# Minibinder mutations against an ACT domain-containing protein

The target was an ACT domain-containing protein.

Target sequence: MATDLTLYLDDDPGELARVGDLLGKAGVNIAGLCAVTSGGGRAKVHILVQDATPAFEALHGGGIEIAEEQEVIVLDVEDRPGALGEVVHKLGAANVNLETVYLATNTRLVLAADSLAQAKAALG

Starting binder sequence: SHPLIVAFDRELAIASRKYGLSDREAAFFRNHLTRKIRRGIRAGEGEAAYRSAVDKLRRYSAIIKAQN

Predicted starting complex, target first:
Amino acid sequence: MATDLTLYLDDDPGELARVGDLLGKAGVNIAGLCAVTSGGGRAKVHILVQDATPAFEALHGGGIEIAEEQEVIVLDVEDRPGALGEVVHKLGAANVNLETVYLATNTRLVLAADSLAQAKAALG
Amino acid sequence: SHPLIVAFDRELAIASRKYGLSDREAAFFRNHLTRKIRRGIRAGEGEAAYRSAVDKLRRYSAIIKAQN
Repeated sequence: MATDLTLYLDDDPGELARVGDLLGKAGVNIAGLCAVTSGGGRAKVHILVQDATPAFEALHGGGIEIAEEQEVIVLDVEDRPGALGEVVHKLGAANVNLETVYLATNTRLVLAADSLAQAKAALG
Repeated sequence: SHPLIVAFDRELAIASRKYGLSDREAAFFRNHLTRKIRRGIRAGEGEAAYRSAVDKLRRYSAIIKAQN
């Protein structure tokens, strides 16, 4: 099951590179990523992986704490104007609460919601 | 407390002793995994969420022990 990992890294350009090196050496593919700063000297980083266990092993072994992990829906989305809007409109119409949304490699959309079952039903 | 949360707290105590978890590590599993169990309970999937949480606790604790 595709898993979203949340990390809080020091706001230092080298920290994300170190995450990439740890996961890469462990053979863990980063299928998607979203990173933003909160203004408090730390960045909130979301990383999409296929299997959380080897990612946990690599990151914990490198001294990086995983703050959260959650199952997500991963969708193929056409790379055209309006395609993303069509998907999120269905979720909004069904009053699905989205916690996290970002784009992944190969034109995919990652969705974390309070209820994955509700989100899946809304997407049909 | 919900019986599944009580049961998870017992499993966490066992894992903490068996795998030598630090206070920080145990607090992480408690906060993170009980949240997942509570979400499962609200969705009518409490037993499945509990079993998944215990499995994850054991797998990650074994990894932590092997790295120490």

All structures and outcomes described here were computed, and none was tested by experiment.

## The interface along binder helices 2 and 3

Once R35K was made in helix 2, the predicted interaction with the target stayed about as it was in the starting design. Binder Arg35 had formed a salt bridge with Glu68, on a target strand. Lysine kept the charge but only grazed Glu68, while binder His32 gained a hydrogen bond to the backbone of target Ala67. The two changes may have offset each other, and the starting design remained the parent sequence.

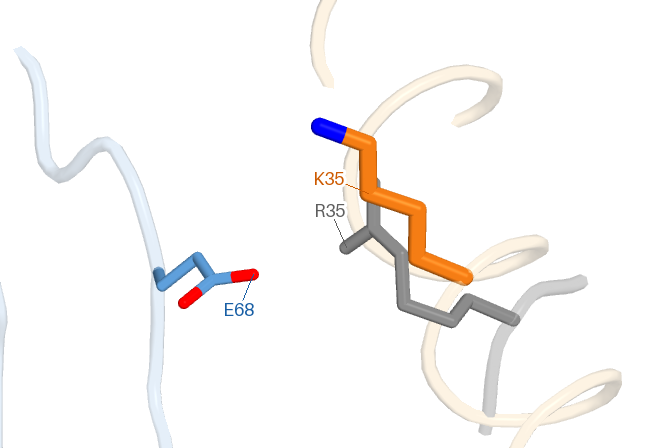
R35K beside target Glu68, with the old side chain in gray, the new one in orange and the target residue in blue. Each close-up shows one of several predicted models, with close polar atoms joined by dashes; some don't hold up in repeat predictions, and the text doesn't count them.

The predicted affinity of the double mutant R24K, I64M decreased. In helix 2, binder Arg24 had only brushed target Glu65, whereas Ile64 in helix 3 had rested against Phe56 and His60 on a target helix. The mutant could not be placed reliably on the target. Replacing a branched side chain with flexible methionine may have loosened that packing, but the effects of the two mutations could not be separated.

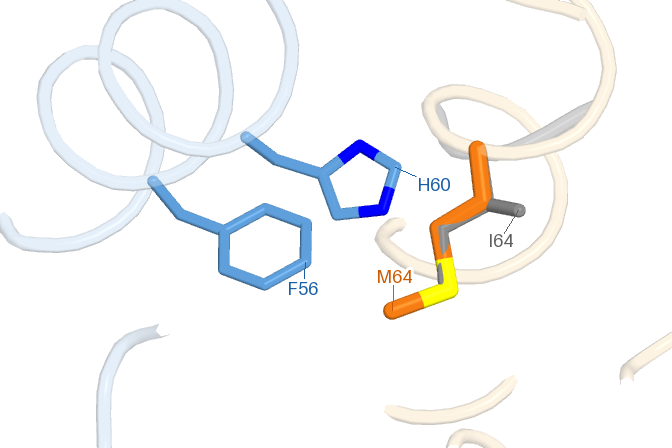
I64M with target Phe56 and His60.

Judged against the parent sequence, Y60G conferred greatly diminished predicted binding. Binder Tyr60, in helix 3, had spanned the target's helix and strand, lying against Thr53, Phe56 and Glu69 and hydrogen-bonding to Glu69. No trustworthy arrangement of the mutant complex emerged. Glycine has no side chain to make those contacts and also tends to destabilize helices, so both effects may have contributed.

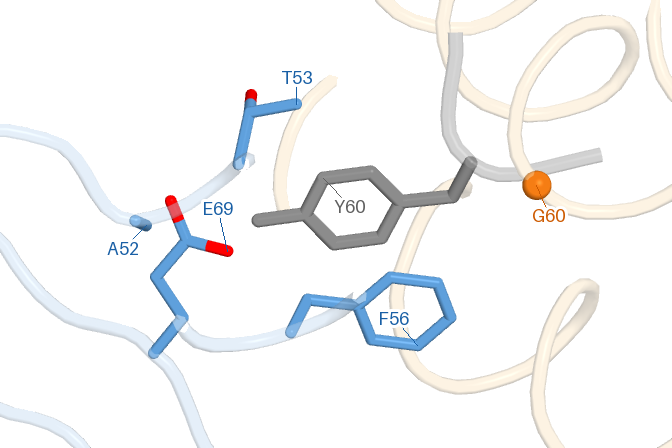
Y60G with target Ala52, Thr53, Phe56 and Glu69.

The Y60Q mutant was one to drop, as it was predicted to bind the target worse. Its position on the target was also uncertain. Glutamine suits a helix and can form hydrogen bonds, which might explain why it cost less than glycine, but it lacks the broad ring that binder Tyr60 had laid against target Thr53 and Phe56.

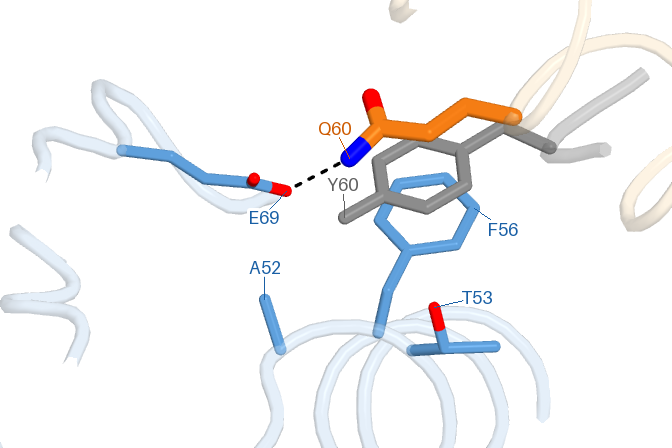
Y60Q with target Ala52, Thr53, Phe56 and Glu69.

Against the target, the Q67S mutant was predicted to perform far worse than the parent sequence. Binder Gln67, near the end of helix 3, had hydrogen-bonded to target His60 and to the backbone of target Glu57 and Gly61. The mutant gave no dependable binding geometry, but serine was probably too short to reach the partners served by the glutamine amide.

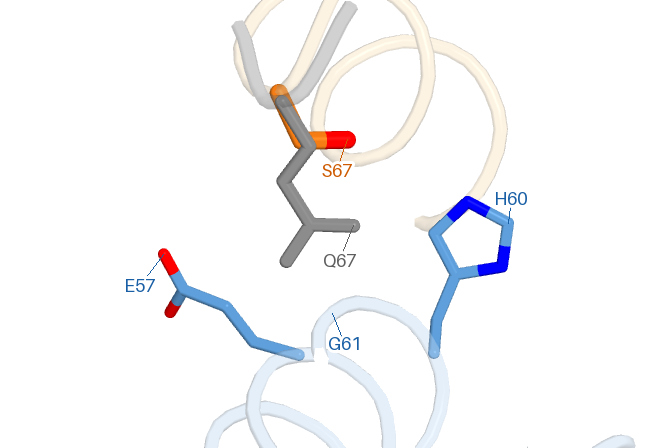
Q67S with target Glu57, His60 and Gly61.

With Q67E in place, predicted engagement of the target was weaker than with the parent sequence, and again the new contacts could not be read with confidence. Glutamate has the reach of glutamine but cannot donate hydrogen bonds to backbone carbonyls, and its charge may have been unwelcome near target Glu57. The parent sequence kept Gln67.

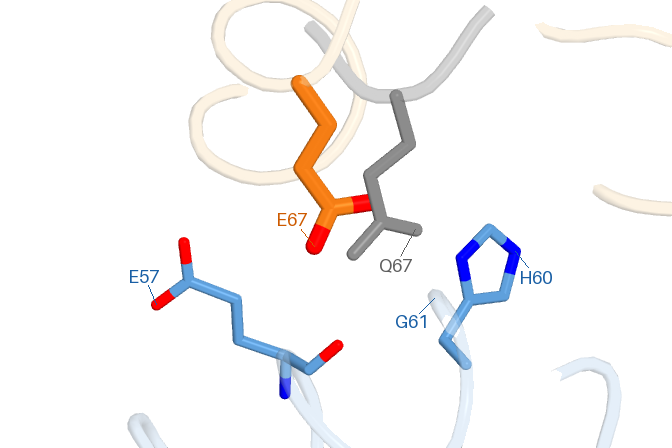
Q67E with target Glu57, His60 and Gly61.

## The middle of helix 2 and the interface margins

Once H32L was made, the predicted interaction with the target was strengthened. Binder His32, in helix 2, had hydrogen-bonded to target Glu68 and leaned on both Glu68 and Glu69. Leucine kept only the packing against Glu68, but its neighbors changed partners: binder Phe28 and Phe29 both reached target Phe56, and Phe28 exchanged target Ala67 for Glu65. Binder Glu25 lost its hydrogen bond to target His60. Better nonpolar burial around Phe56 seemed to outweigh the lost hydrogen bonds, and this mutant became the parent sequence.

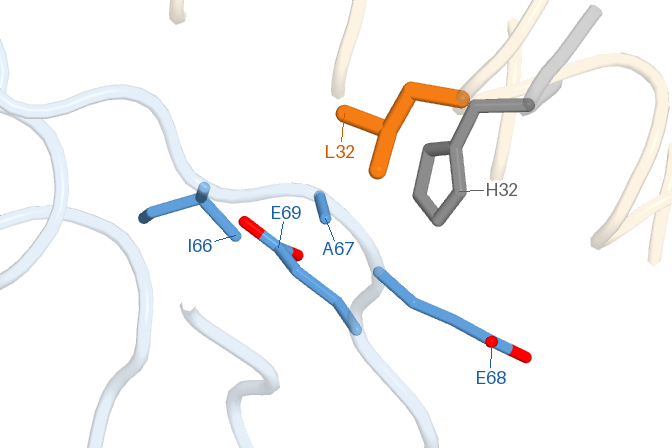
H32L with target Ile66, Ala67, Glu68 and Glu69.

The E11I mutant's computed affinity for the target was maintained. Position 11 lay in binder helix 1, where neither glutamate nor isoleucine made a lasting target contact. Packing of binder Phe29 on target Phe56 and of binder Arg59 on target Thr53 dropped away without evident cost. The mutation was not carried forward.

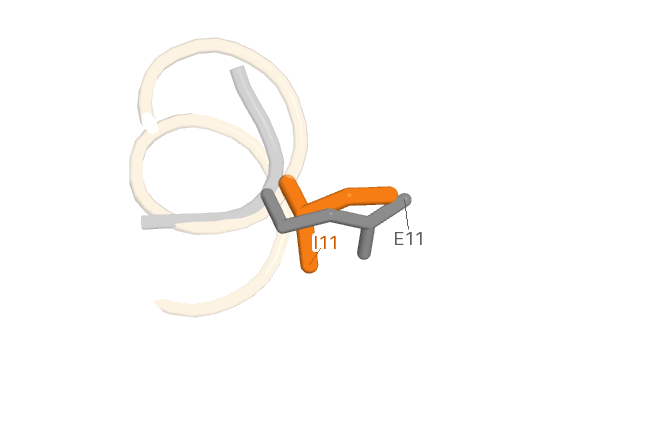
E11I, with no target residue near enough to be drawn.

Judged against the parent sequence, A43Y and Q67K together conferred diminished predicted binding. Binder Ala43, in helix 2, had touched target Ser115; tyrosine kept that contact and added packing and a hydrogen bond with Asp114 in a target loop. Binder Lys67 lay against target Glu57 and formed a salt bridge with it, but gave up glutamine's hydrogen bonds to the Glu57 backbone and His60. Binder Arg59 also lost its hold on target Thr53. Given the other mutants at position 67, Q67K was the likelier cause, though neither mutation was tried alone. Both were discarded.

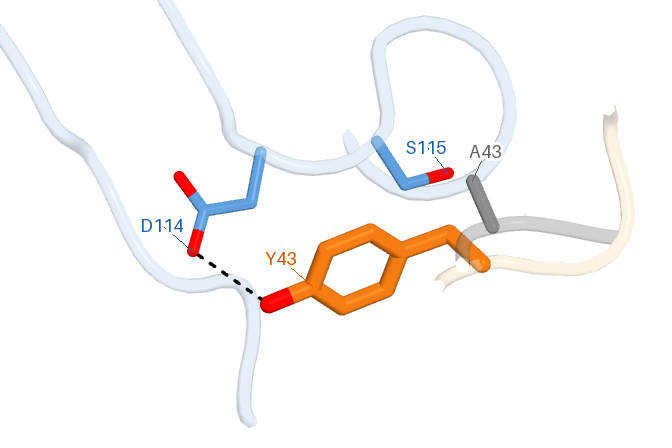
A43Y with target Asp114 and Ser115.

## Helix 2 against the target strand and Phe56

The double mutant R35K, K36I was a keeper, predicted to bind the target better, and it became the parent sequence. Binder Arg35 had formed a salt bridge with target Glu68, packed against it and hydrogen-bonded to the backbone of target Ala67; lysine retained only the packing. Binder Lys36 had made no persistent contact in the parent sequence, and isoleucine just reached target Glu69. These contacts did not explain the gain. R35K alone had been neutral, but in a binder that still carried His32, so the credit stayed with the pair.

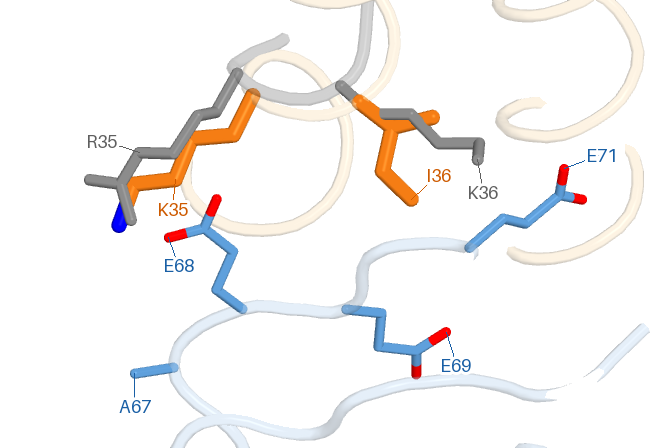
R35K and K36I with target Ala67, Glu68, Glu69 and Glu71.

Against the target, the F28Y mutant was predicted to perform better than the parent sequence. The ring at binder position 28 still sat against target Phe56 and Glu65, and the added hydroxyl formed a hydrogen bond to the backbone of target Ile66. Binder Arg24 also gained a salt bridge with Glu65. Tyrosine probably helped by satisfying a backbone group in the target loop without sacrificing aromatic packing. F28Y was carried forward.

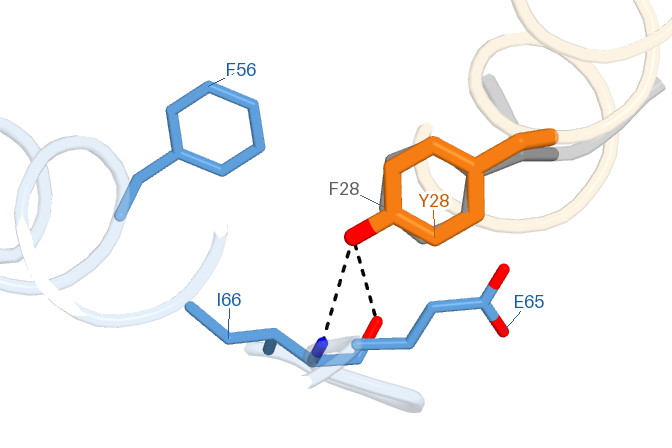
F28Y with target Phe56, Glu65 and Ile66.

With F29L in place, predicted engagement of the target was better than with the parent sequence. Leucine at binder position 29 contacted target Phe56, as phenylalanine had. Around it, binder Tyr28 reached target His60, binder Leu32 reached Phe56, and binder Gln67 hydrogen-bonded to the backbone of target Gly61, although the salt bridge from binder Arg24 to target Glu65 was lost. The smaller side chain may have let both helices settle more closely on the target. F29L joined the parent sequence.

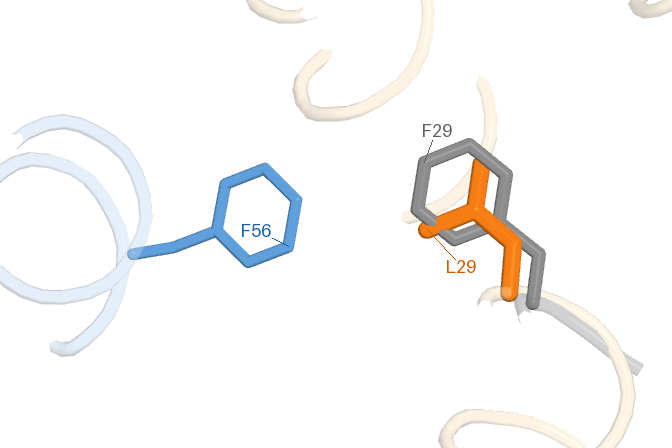
F29L with target Phe56.

## Around target Glu69 and the flank of helix 2

Once I36Y was made, the predicted interaction was preserved at about the level of the parent sequence. Binder Ile36 had rested on target Glu69, whereas tyrosine hydrogen-bonded to target Glu71. Binder Arg39 gained a hydrogen bond to target Gln70, and binder Leu32 lost touch with target Phe56. The exchange of packing for polar contacts appeared roughly even, and Ile36 stayed.

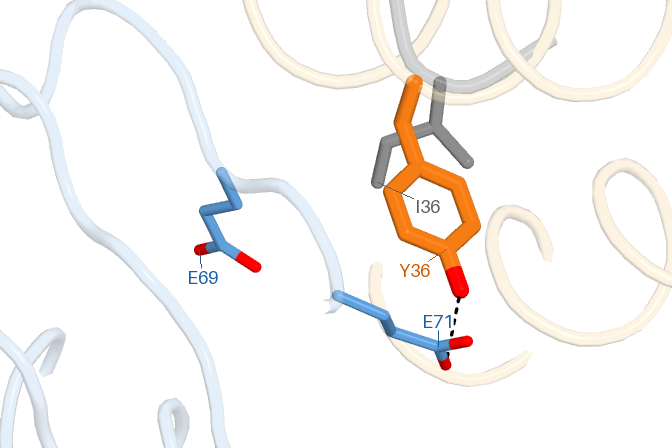
I36Y with target Glu69 and Glu71.

The I36S mutant's predicted affinity was maintained. Serine replaced the packing against target Glu69 with a hydrogen bond to its backbone. Binder Leu32 picked up contact with Glu69, and binder Glu45 hydrogen-bonded to target Ser115. Position 36 thus seemed to accept side chains of quite different size and polarity, and the parent sequence was unchanged.

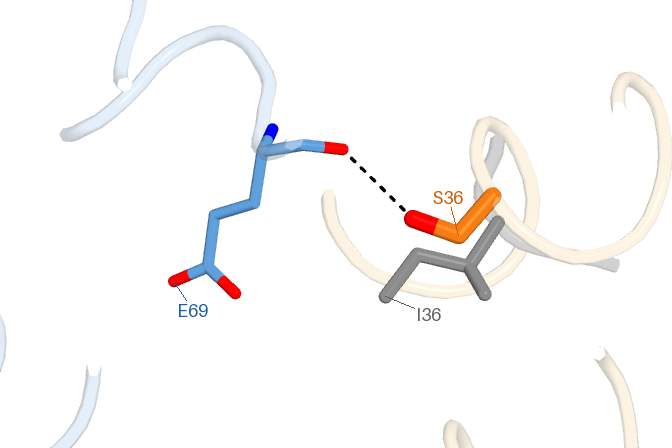
I36S with target Glu69.

Judged against the parent sequence, Y60M conferred weaker predicted binding. Methionine still touched target Phe56, but lost tyrosine's packing against target Thr53 and Glu69 and its hydrogen bond to Glu69. Binder Leu32 also parted from Phe56, and binder Arg59 lost its hydrogen bond to Thr53. Hydrophobicity alone was apparently not enough to bridge the target's helix and strand, and binder Tyr60 was retained.

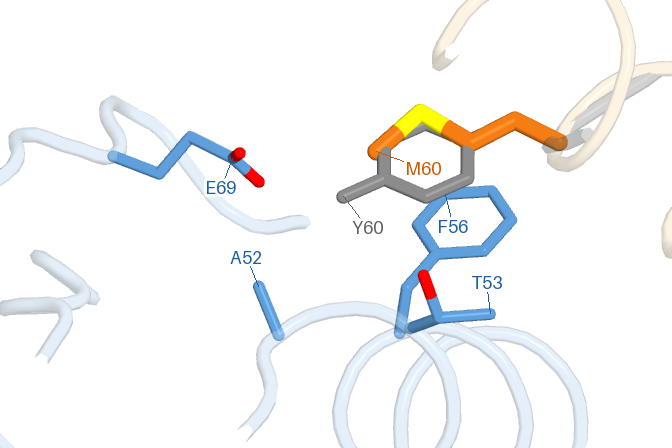
Y60M with target Ala52, Thr53, Phe56 and Glu69.

The R38M mutant brought neither gain nor loss in predicted binding. Although position 38 lay in binder helix 2, neither arginine nor methionine held a steady contact with the target, which probably explained why removing the charge mattered so little. The mutation was not kept.

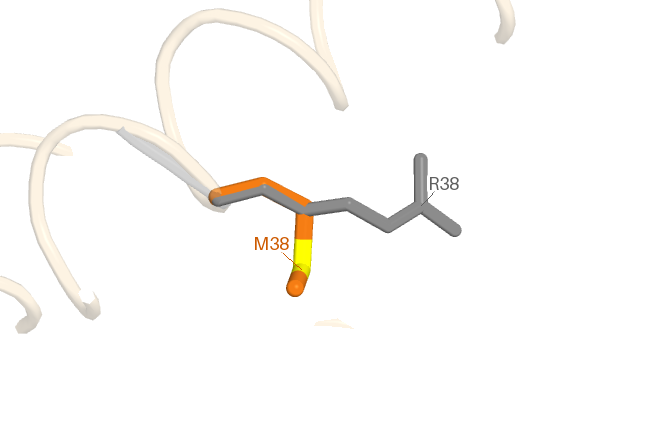
R38M, with no target residue near enough to be drawn.

## The whole interface

The best design of the series carried F28Y, F29L, H32L, R35K and K36I. It was predicted to bind far better than the starting design, and its interface was modelled with confidence.

Final binder sequence: SHPLIVAFDRELAIASRKYGLSDREAAYLRNLLTKIIRRGIRAGEGEAAYRSAVDKLRRYSAIIKAQN

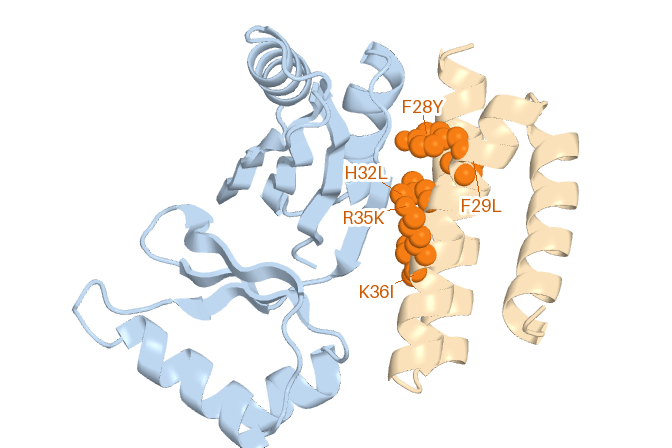
The final complex, with the target in pale blue, the binder in pale orange and the side chains that differ from the start as orange spheres.

The predictions favored a binder that surrounded target Phe56 with nonpolar surface: Tyr28, Leu29 and Leu32 from helix 2, and Tyr60, Ile63 and Ile64 from helix 3. Leucine was preferred to phenylalanine at binder position 29 and to histidine at 32. At binder positions 28 and 60, the favored side chain was tyrosine, which combined ring packing with a hydrogen bond, to the target's Ile66 backbone and to its Glu69 respectively. At binder position 67 it was glutamine, whose neutral amide reached target His60 and the backbone of Glu57 and Gly61.

Around that core, the best design met acidic target residues with basic side chains: binder Lys35 lay against Glu68, binder Arg39 paired with Glu68 and Glu99, and binder Lys56 paired with Glu69. Binder positions 11, 36 and 38 had room for variation. The predictions argued against giving up the tyrosine at binder position 60 and against shortening or charging Gln67, and, less certainly because it came with R24K, against methionine in place of Ile64.